# Side-chain swaps in a minibinder against FliS

A tryptophan sits among leucines, isoleucines and an alanine on the helical surface of FliS, a bacterial flagellar secretion chaperone. A tyrosine and several charged side chains lie elsewhere in the same site, which is the target of the 93-residue helical minibinder examined here.

Target sequence: MFNQGVRAYAQVKVETAVTTANPVQLVVLLYEGAISAIASAKGEMERRNIAEKARLINKAIDIIEGLRNALEFNQGGEIAVSLNDLYLYMIQRLSTANLKNDPALLEEVSGLLTEILGAWETLAQSREGADEAAAAAPPTTSGSIASRA

Starting binder sequence: DDDKIEELIDLIDLMIDEIKEAIKLITKAIETDDDDDDVVDLYEKLDKKFKAFVKVLDELDDDDEELQQKYKKFKGLFGFLKILVINLAKQNQ

Co-folded model of the target and the binder:
């Protein structure tokens, strides 16, 4: 009973962290995953491990597709269209990097993601301050990125 | 004209660099809760350039692959800059 309770708690904690992360924190986690996959793919490309490089690039593409699909599913508007264009650009660059074994294209996408991640992290801190002041009214950011996990 | 396409690509690259610099400056302004007038002026100048350039590129209707890829990157980064500006404006209210 005691050991089973600890295991059940650990599993719920992991699932809860994924399902209850606010939308901006989920975006941050996805950016970090994509950056990590790209960094690993660049290393495998240098080692000429073509199969593992391709798997890791495809992992990064899948993450960015998830970011893109969350925009289109949950939000319309001019800003969502612009972010969709940026994510499509990244996917096209990653696909070309995979085809041509070009590490400079991996570095370009990683640089874009890293720069934008810093801005998302800043926005997450700003929203937490605003959310604290508006605690009496639930913040509903309909159509926000990753509003559904 | 290929020479015009190359000039447009060079202009897009310059505007992308300006947008990236603006992203850094506005992100810093959000972090420090600083209502720097220079940052607002920079955004207003970029917004005017962006709107004018979008009109030119949309009317051009060119299928040059490099131009279209650069245009997509440019639109995406400027859209992200708008998010930051909106958040800065709300913060200063």
């Amino acid at each position: 009973m005691f050991n089973q309770g600890v295991r059940a708690y650990a599993q719920v904690k992991v699932e809860t962290a994924v399902t209850t992360a606010n939308p901006v924190q989920l975006v941050v986690l996805l950016y970090e995953g994509a950056i990590s996959a790209i960094a690993s793919a660049k290393g495998e490309m240098e080692r000429r491990n073509i199969a593992e490089k391709a798997r890791l690039i495809n992992k990064a593409i899948d993450i960015i597709e998830g970011l893109r699909n969350a925009l289109e599913f949950n939000q319309g508007g001019e800003i969502a269209v612009s972010l969709n264009d940026l994510y499509l650009y990244m996917i096209q660059r990653l696909s070309t990097a995979n085809l041509k074994n070009d590490p400079a294209l991996l570095e370009e996408v990683s640089g874009l993601l890293t720069e934008i991640l810093g801005a998302w992290e800043t926005l997450a801190q700003s929203r937490e301050g605003a959310d604290e002041a508006a605690a009496a009214a639930p913040p509903t950011t309909s159509g926000s990125i990753a509003s559904r996990a | 004209d290929d020479d015009k396409i190359e000039e447009l690509i060079d202009l897009i690259d310059l505007m992308i660099d300006e947008i990236k610099e603006a992203i850094k400056l506005i992100t810093k302004a959000i972090e420090t809760d600083d209502d720097d007038d220079d940052v607002v002026d920079l955004y207003e100048k970029l917004d005017k350039k962006f709107k004018a350039f979008v009109k030119v590129l949309d009317e051009l209707d060119d299928d040059d692959e490099e131009l279209q890829q650069k245009y997509k990157k440019f639109k995406g980064l400027f859209g992200f800059l708008k998010i930051l500006v909106i958040n800065l404006a709300k913060q200063n209210q």

All structures and all gains or losses in binding described here are computed, and none has been checked by experiment.

In the starting model, the binder's third helix makes most of the contacts, with its first helix alongside. Each mutant carries one or two swaps and is compared with the baseline, meaning the best design up to that point. Swaps always refer to binder residues.

## Gly79→Val

Gly79→Val comes out far behind in the prediction. The binder's Gly79, on the third helix, only grazes target Ile79 and Ser82, and with valine there the complex cannot be modelled reliably.

A glycine with little contact can still matter, because having no side chain lets a helix lie close to its partner. Valine branches right beside the backbone and may hold the two surfaces apart. The baseline keeps its glycine.

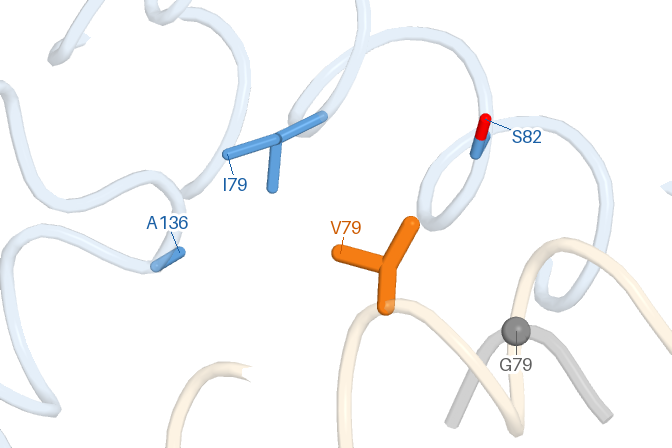
Gly79→Val near target Ile79 and Ser82, with the old side chain in gray, the new one in orange and the target's residues in blue. In every panel, a dashed line is a polar contact in that particular model; the text counts only contacts that most of the models share.

## Asp47→Ser/Lys72→Leu

With Asp47→Ser/Lys72→Leu, predicted binding is essentially unchanged. Position 47, on the second helix, makes no lasting contact with FliS as either residue. On the third helix, Lys72 rests against target Asp85, Leu88 and Tyr89, and leucine meets the same residues. The binder's Gln69, meanwhile, loses its contact with Tyr89.

Lysine has a long hydrocarbon stem beneath its charge, and leucine can plausibly stand in for that stem. With no net gain, neither swap is kept.

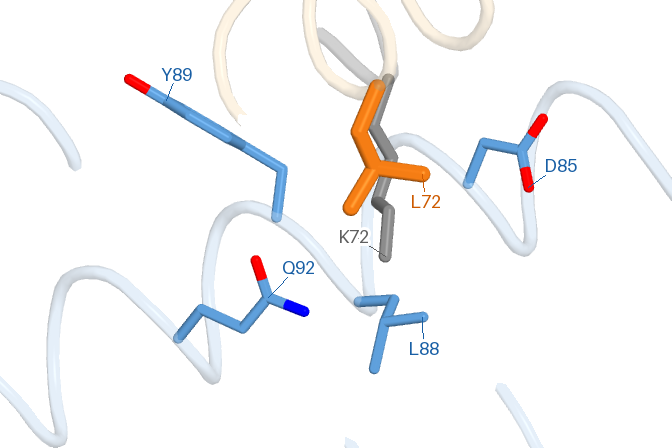
Lys72→Leu beside target Asp85, Leu88, Tyr89 and Gln92.

## Lys24→Arg/Leu77→Ile

The mutant Lys24→Arg/Leu77→Ile ranks worse than the baseline. Lys24, on the first helix, brushes target Glu115, while arginine forms no persistent contact. On the third helix, Leu77 sits firmly against target Leu86 and Leu112, which isoleucine hardly reaches. A new contact between binder Asn87 and target Glu128 does not make up the difference.

Leucine and isoleucine have the same atoms but branch at different points, so they fill different spaces. Looser packing at 77 is a likely cause, though the paired swaps leave this uncertain. Both are dropped.

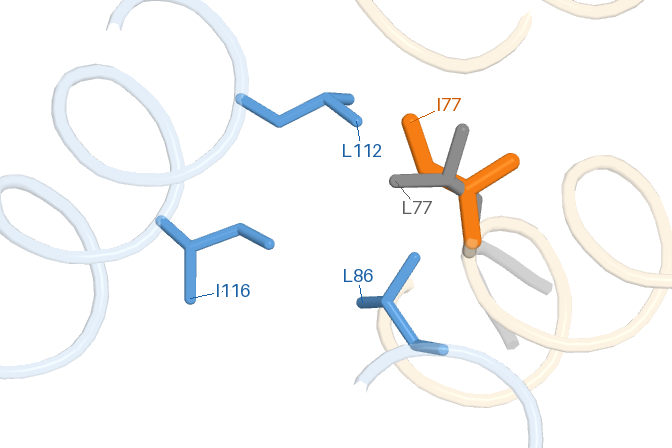
Leu77→Ile with target Leu86, Leu112 and Ile116.

## Lys75→Gln/Lys82→Trp

Predicted affinity decreases sharply with Lys75→Gln/Lys82→Trp. In the baseline, these third-helix lysines form salt bridges, Lys75 with target Asp85 and Lys82 with target Glu78. The mutant has no dependable binding geometry.

Both replacements remove a positive charge facing an acidic residue, and tryptophan also adds a large, rigid ring. Lost attraction, crowding or both could be responsible. The lysines stay.

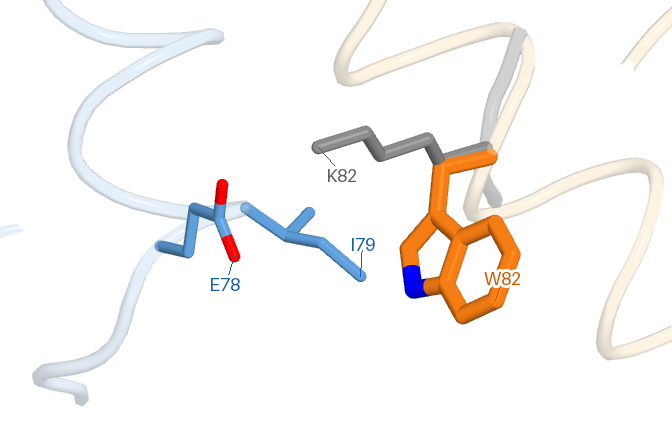
Lys82→Trp near target Glu78 and Ile79, with the mutant laid onto the earlier design's pose.

## Asn87→Ala

Asn87→Ala is expected to help. Asn87, near the end of the third helix, lies against target Leu123. Alanine makes only light contact with Leu123, Glu128 and Gly129, while the neighbouring binder residue Ile86 now meets target Glu132.

Less contact at one position can therefore accompany a better design. Alanine favors helices more than asparagine does, and it avoids pressing a polar amide against a leucine. Either effect might let this end of the helix settle more comfortably. This mutant becomes the baseline.

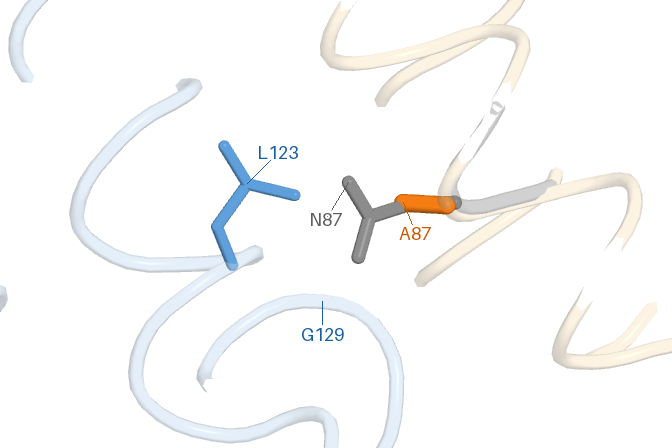
Asn87→Ala beside target Leu123 and Gly129.

## Lys73→Arg/Gly76→Asp

For Lys73→Arg/Gly76→Asp, predicted binding is much weaker. Lys73, on the third helix, lays its stem against target Tyr89 and Leu112 and forms a salt bridge with Glu108. One turn along, Gly76 skims target Ser82, Asp85 and Leu86. After the swaps, the model finds no convincing way to seat the binder.

Arginine preserves the charge but has a broader tip. Aspartate adds bulk where there was none and puts a negative charge near Asp85. That makes position 76 the likelier culprit, although neither swap is tested alone. Neither is carried forward.

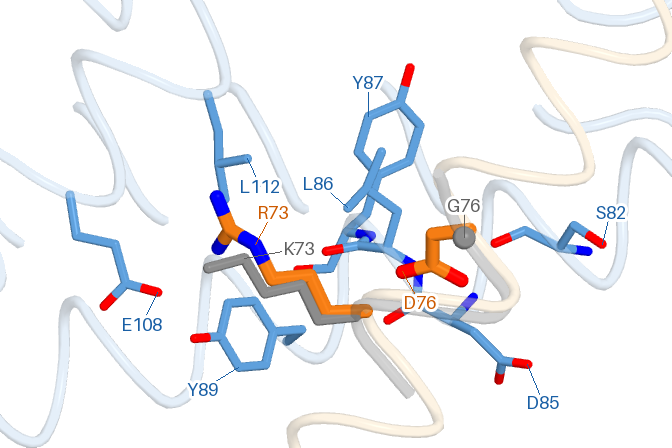
Lys73→Arg/Gly76→Asp laid onto the earlier design's pose, with target residues including Ser82, Asp85, Leu86, Tyr89, Glu108 and Leu112.

## Phe80→Leu

On its own, Phe80→Leu ranks far worse. Phe80 projects from the third helix into the hydrophobic patch formed by target Leu83, Ile116, Ala119 and Trp120. Leucine retains the contacts with Ile116, Ala119 and Trp120 but loses Leu83. Nearby, binder Ile83 picks up target Leu123.

Being hydrophobic is evidently not enough here. The broad, flat ring probably fills the space beside the tryptophan in a way that the smaller leucine cannot. Phenylalanine remains in the baseline.

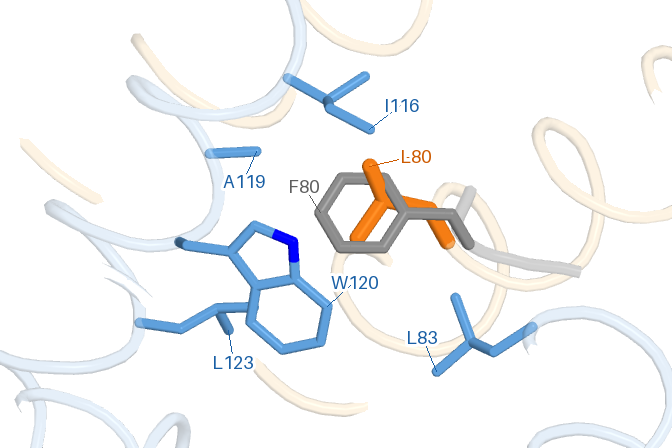
Phe80→Leu among target Leu83, Ile116, Ala119, Trp120 and Leu123.

## Glu31→Lys/Gln69→Leu

Predicted affinity increases with Glu31→Lys/Gln69→Leu. On the first helix, Glu31 touches and hydrogen-bonds to target Thr122, whereas lysine only skims it in this model. On the third helix, Gln69 contacts target Tyr89, and leucine reaches both Tyr89 and Gln92. Elsewhere, binder Ile83 gains contact with target Leu83, and binder Leu77 loses a contact it had with Ile116.

Leucine offers a nonpolar surface suited to a tyrosine ring. Replacing glutamate with lysine may also suit this largely acidic site, even at the cost of a hydrogen bond. The credit cannot be divided, and both swaps enter the baseline.

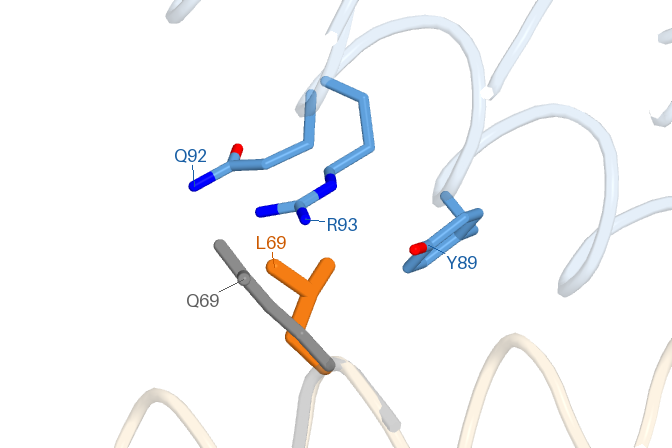
Gln69→Leu beside target Tyr89, Gln92 and Arg93.

## Glu65→His

Glu65→His leaves the ranking about where it was. Glu65, on the third helix, has no consistent partner on FliS, and histidine just reaches target Gln92. Binder Leu77 regains its contact with Ile116.

A glancing contact at the rim, where side chains probably remain surrounded by water, often adds little. The swap is not adopted.

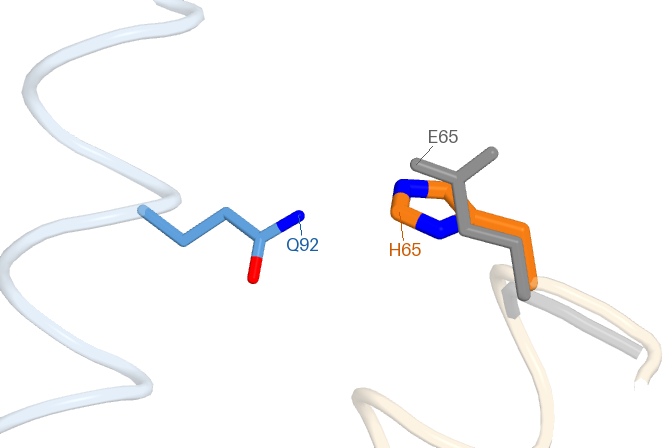
Glu65→His near target Gln92.

## Thr27→Val

Thr27→Val is expected to hurt considerably. Thr27, on the first helix, lies against target Ala119 and Thr122, and so does valine. Binder Lys31 even gains firmer contact with Thr122.

The contacts do not explain this result. The two side chains have nearly the same shape, with a methyl in place of a hydroxyl, so the hydroxyl may matter in a way these contacts miss. Threonine is retained.

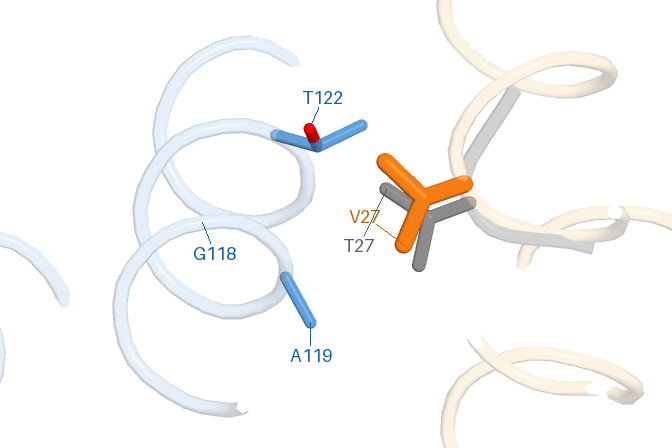
Thr27→Val beside target Gly118, Ala119 and Thr122.

## Ile83→Thr

The Ile83→Thr mutant comes out ahead in the prediction. The binder's Ile83, on the third helix, contacts target Ile79 and Leu83. Threonine keeps Ile79 and exchanges Leu83 for Glu132. Binder Phe80 now also reaches Ile79, and Lys82 lies more closely against Glu78. Farther back along the helix, Lys72 lets go of target Leu88 and Tyr89, and Lys75 loses its salt bridge with Asp85.

With both a methyl and a hydroxyl, threonine may suit this boundary between nonpolar and charged surface. Its smaller size could also allow the helix to shift. The improvement suggests that the Lys75 salt bridge is dispensable in this arrangement. Thr83 joins the baseline.

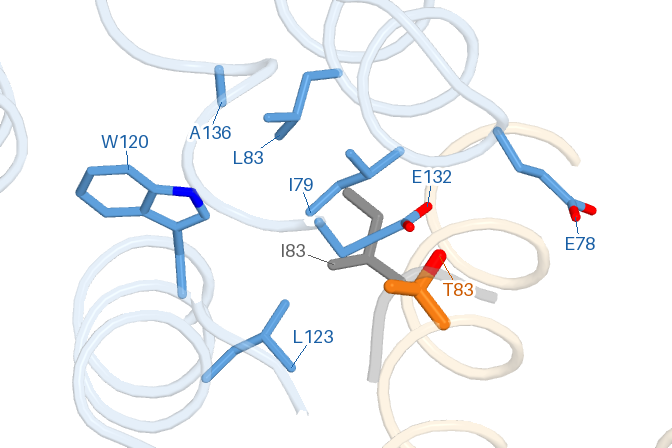
Ile83→Thr with target residues including Ile79, Leu83, Trp120, Leu123 and Glu132.

## Val54→Ile/Ala89→Leu

Val54→Ile/Ala89→Leu falls well behind in the prediction. Neither position 54 on the second helix nor position 89 on the third holds a contact with FliS, before or after. Yet the interface changes: binder Phe80 loses target Ile79, Lys82 loses its close packing with Glu78, and Thr83 loses Glu132. Instead, binder Ile86 touches Glu132 and Lys90 forms a salt bridge with it.

Both swaps add bulk, which may alter how the binder's own helices fit together and so displace its binding face. Both are discarded.

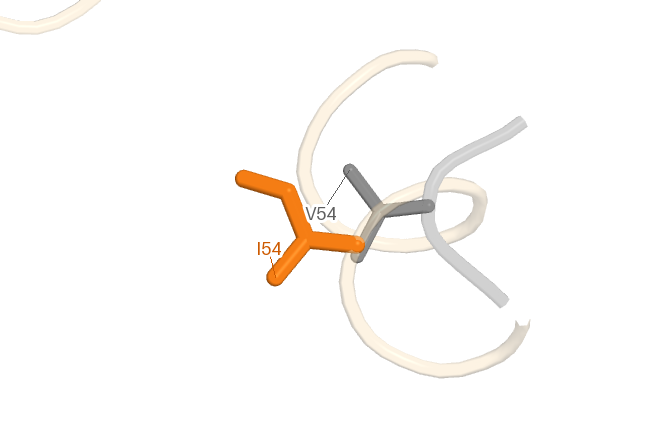
Val54→Ile, with no target residue close enough to be drawn.

## Lys70→Arg/Lys73→Ile

Predicted binding becomes far weaker with Lys70→Arg/Lys73→Ile. On the third helix, Lys70 sits near the like charge of target Arg93, while Lys73 contacts Tyr89 and Leu112 and pairs with Glu108. The mutant's placement on FliS is too uncertain to read contacts from.

Arginine at 70 would preserve the possible repulsion, and isoleucine at 73 cannot form a salt bridge. Both mutants that replace Lys73 fare badly, which hints that its slender stem and charged tip are needed together, but each also carries another swap. The baseline is unchanged.

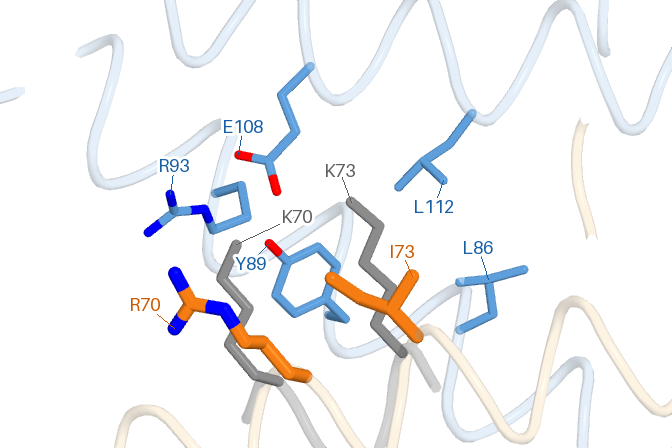
Lys70→Arg/Lys73→Ile with target Leu86, Tyr89, Arg93, Glu108 and Leu112.

## Ile23→Glu/Phe80→Ala

With Ile23→Glu/Phe80→Ala, the ranking is much worse. Ile23, on the first helix, lightly touches target Ala119. Phe80 by now contacts target Ile79, Ile116, Ala119 and Trp120, and has a backbone hydrogen bond to Ser82. No trustworthy complex emerges for the mutant.

Alanine removes the ring entirely and probably leaves a cavity, in keeping with the poor result for leucine. Glutamate may add a penalty by bringing charge to the edge of a hydrophobic patch. Neither swap is kept.

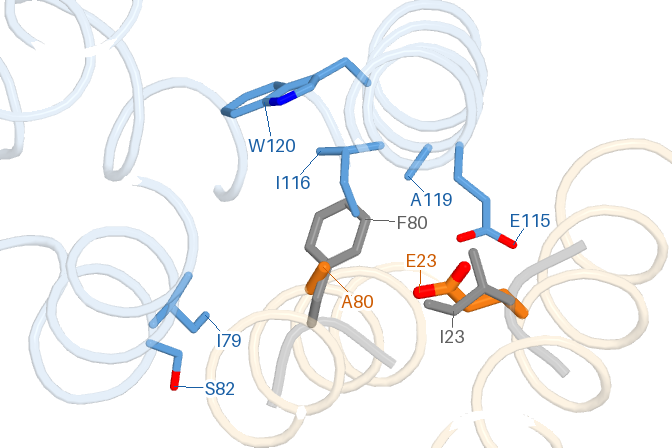
Ile23→Glu/Phe80→Ala with target Ile79, Ser82, Glu115, Ile116, Ala119 and Trp120.

## Glu7→Lys

Glu7→Lys makes no appreciable difference to predicted affinity. Position 7, early in the first helix, stays clear of FliS with either side chain. Binder Lys72 recovers target Leu88 and Tyr89, while Lys82 loosens against Glu78.

Reversing a charge away from the interface brings no evident benefit here, even against an acidic site. The baseline keeps Glu7.

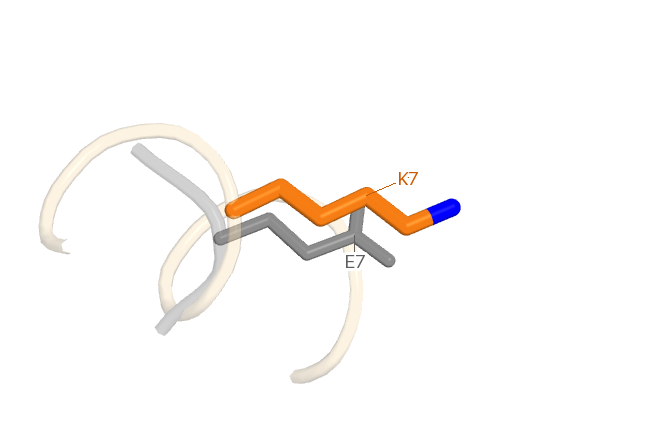
Glu7→Lys, with no target residue near enough to be shown.

## The resulting design

The best design overall carries Glu31→Lys/Gln69→Leu/Ile83→Thr/Asn87→Ala. Its predicted binding is far stronger than that of the starting binder, and its interface is modelled with confidence.

Final binder sequence: DDDKIEELIDLIDLMIDEIKEAIKLITKAIKTDDDDDDVVDLYEKLDKKFKAFVKVLDELDDDDEELQLKYKKFKGLFGFLKTLVIALAKQNQ

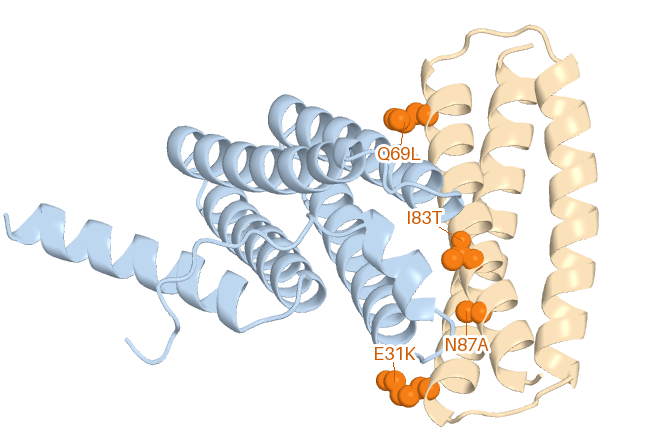
The whole final complex, with the target in pale blue, the binder in pale orange and the side chains that differ from the start as orange spheres.

## What FliS wants from a binder

The predictions favor a hydrophobic centre built around binder Phe80, whose ring meets target Ile79, Ile116, Ala119 and Trp120. It is flanked by binder Leu77, against target Leu86 and Leu112, and binder Leu84, against target Leu123. Close by, the models prefer glycine at binder position 79 and probably at 76. Toward the end of that helix, they favor threonine over isoleucine at 83 and alanine over asparagine at 87.

Around this centre, the best model pairs opposite charges: binder Lys73 with target Glu108, binder Lys82 with target Glu78, and binder Glu66 with target Arg93. Binder Leu69 covers target Tyr89 and Gln92, and is favored in combination with Lys31. On the binder's first helix, Lys20 lies against target Glu115, while Thr27, Ile30 and Lys31 gather around target Thr122, with threonine strongly preferred to valine at 27.

The predictions argue against shrinking Phe80 or crowding the glycine positions. Less certainly, because those swaps come in pairs, they also argue against replacing Leu77, Lys73 or Lys82, and against enlarging Val54 and Ala89 together. At this site, the computed results reward a close match of size, shape and polarity at each position more than added hydrophobic bulk.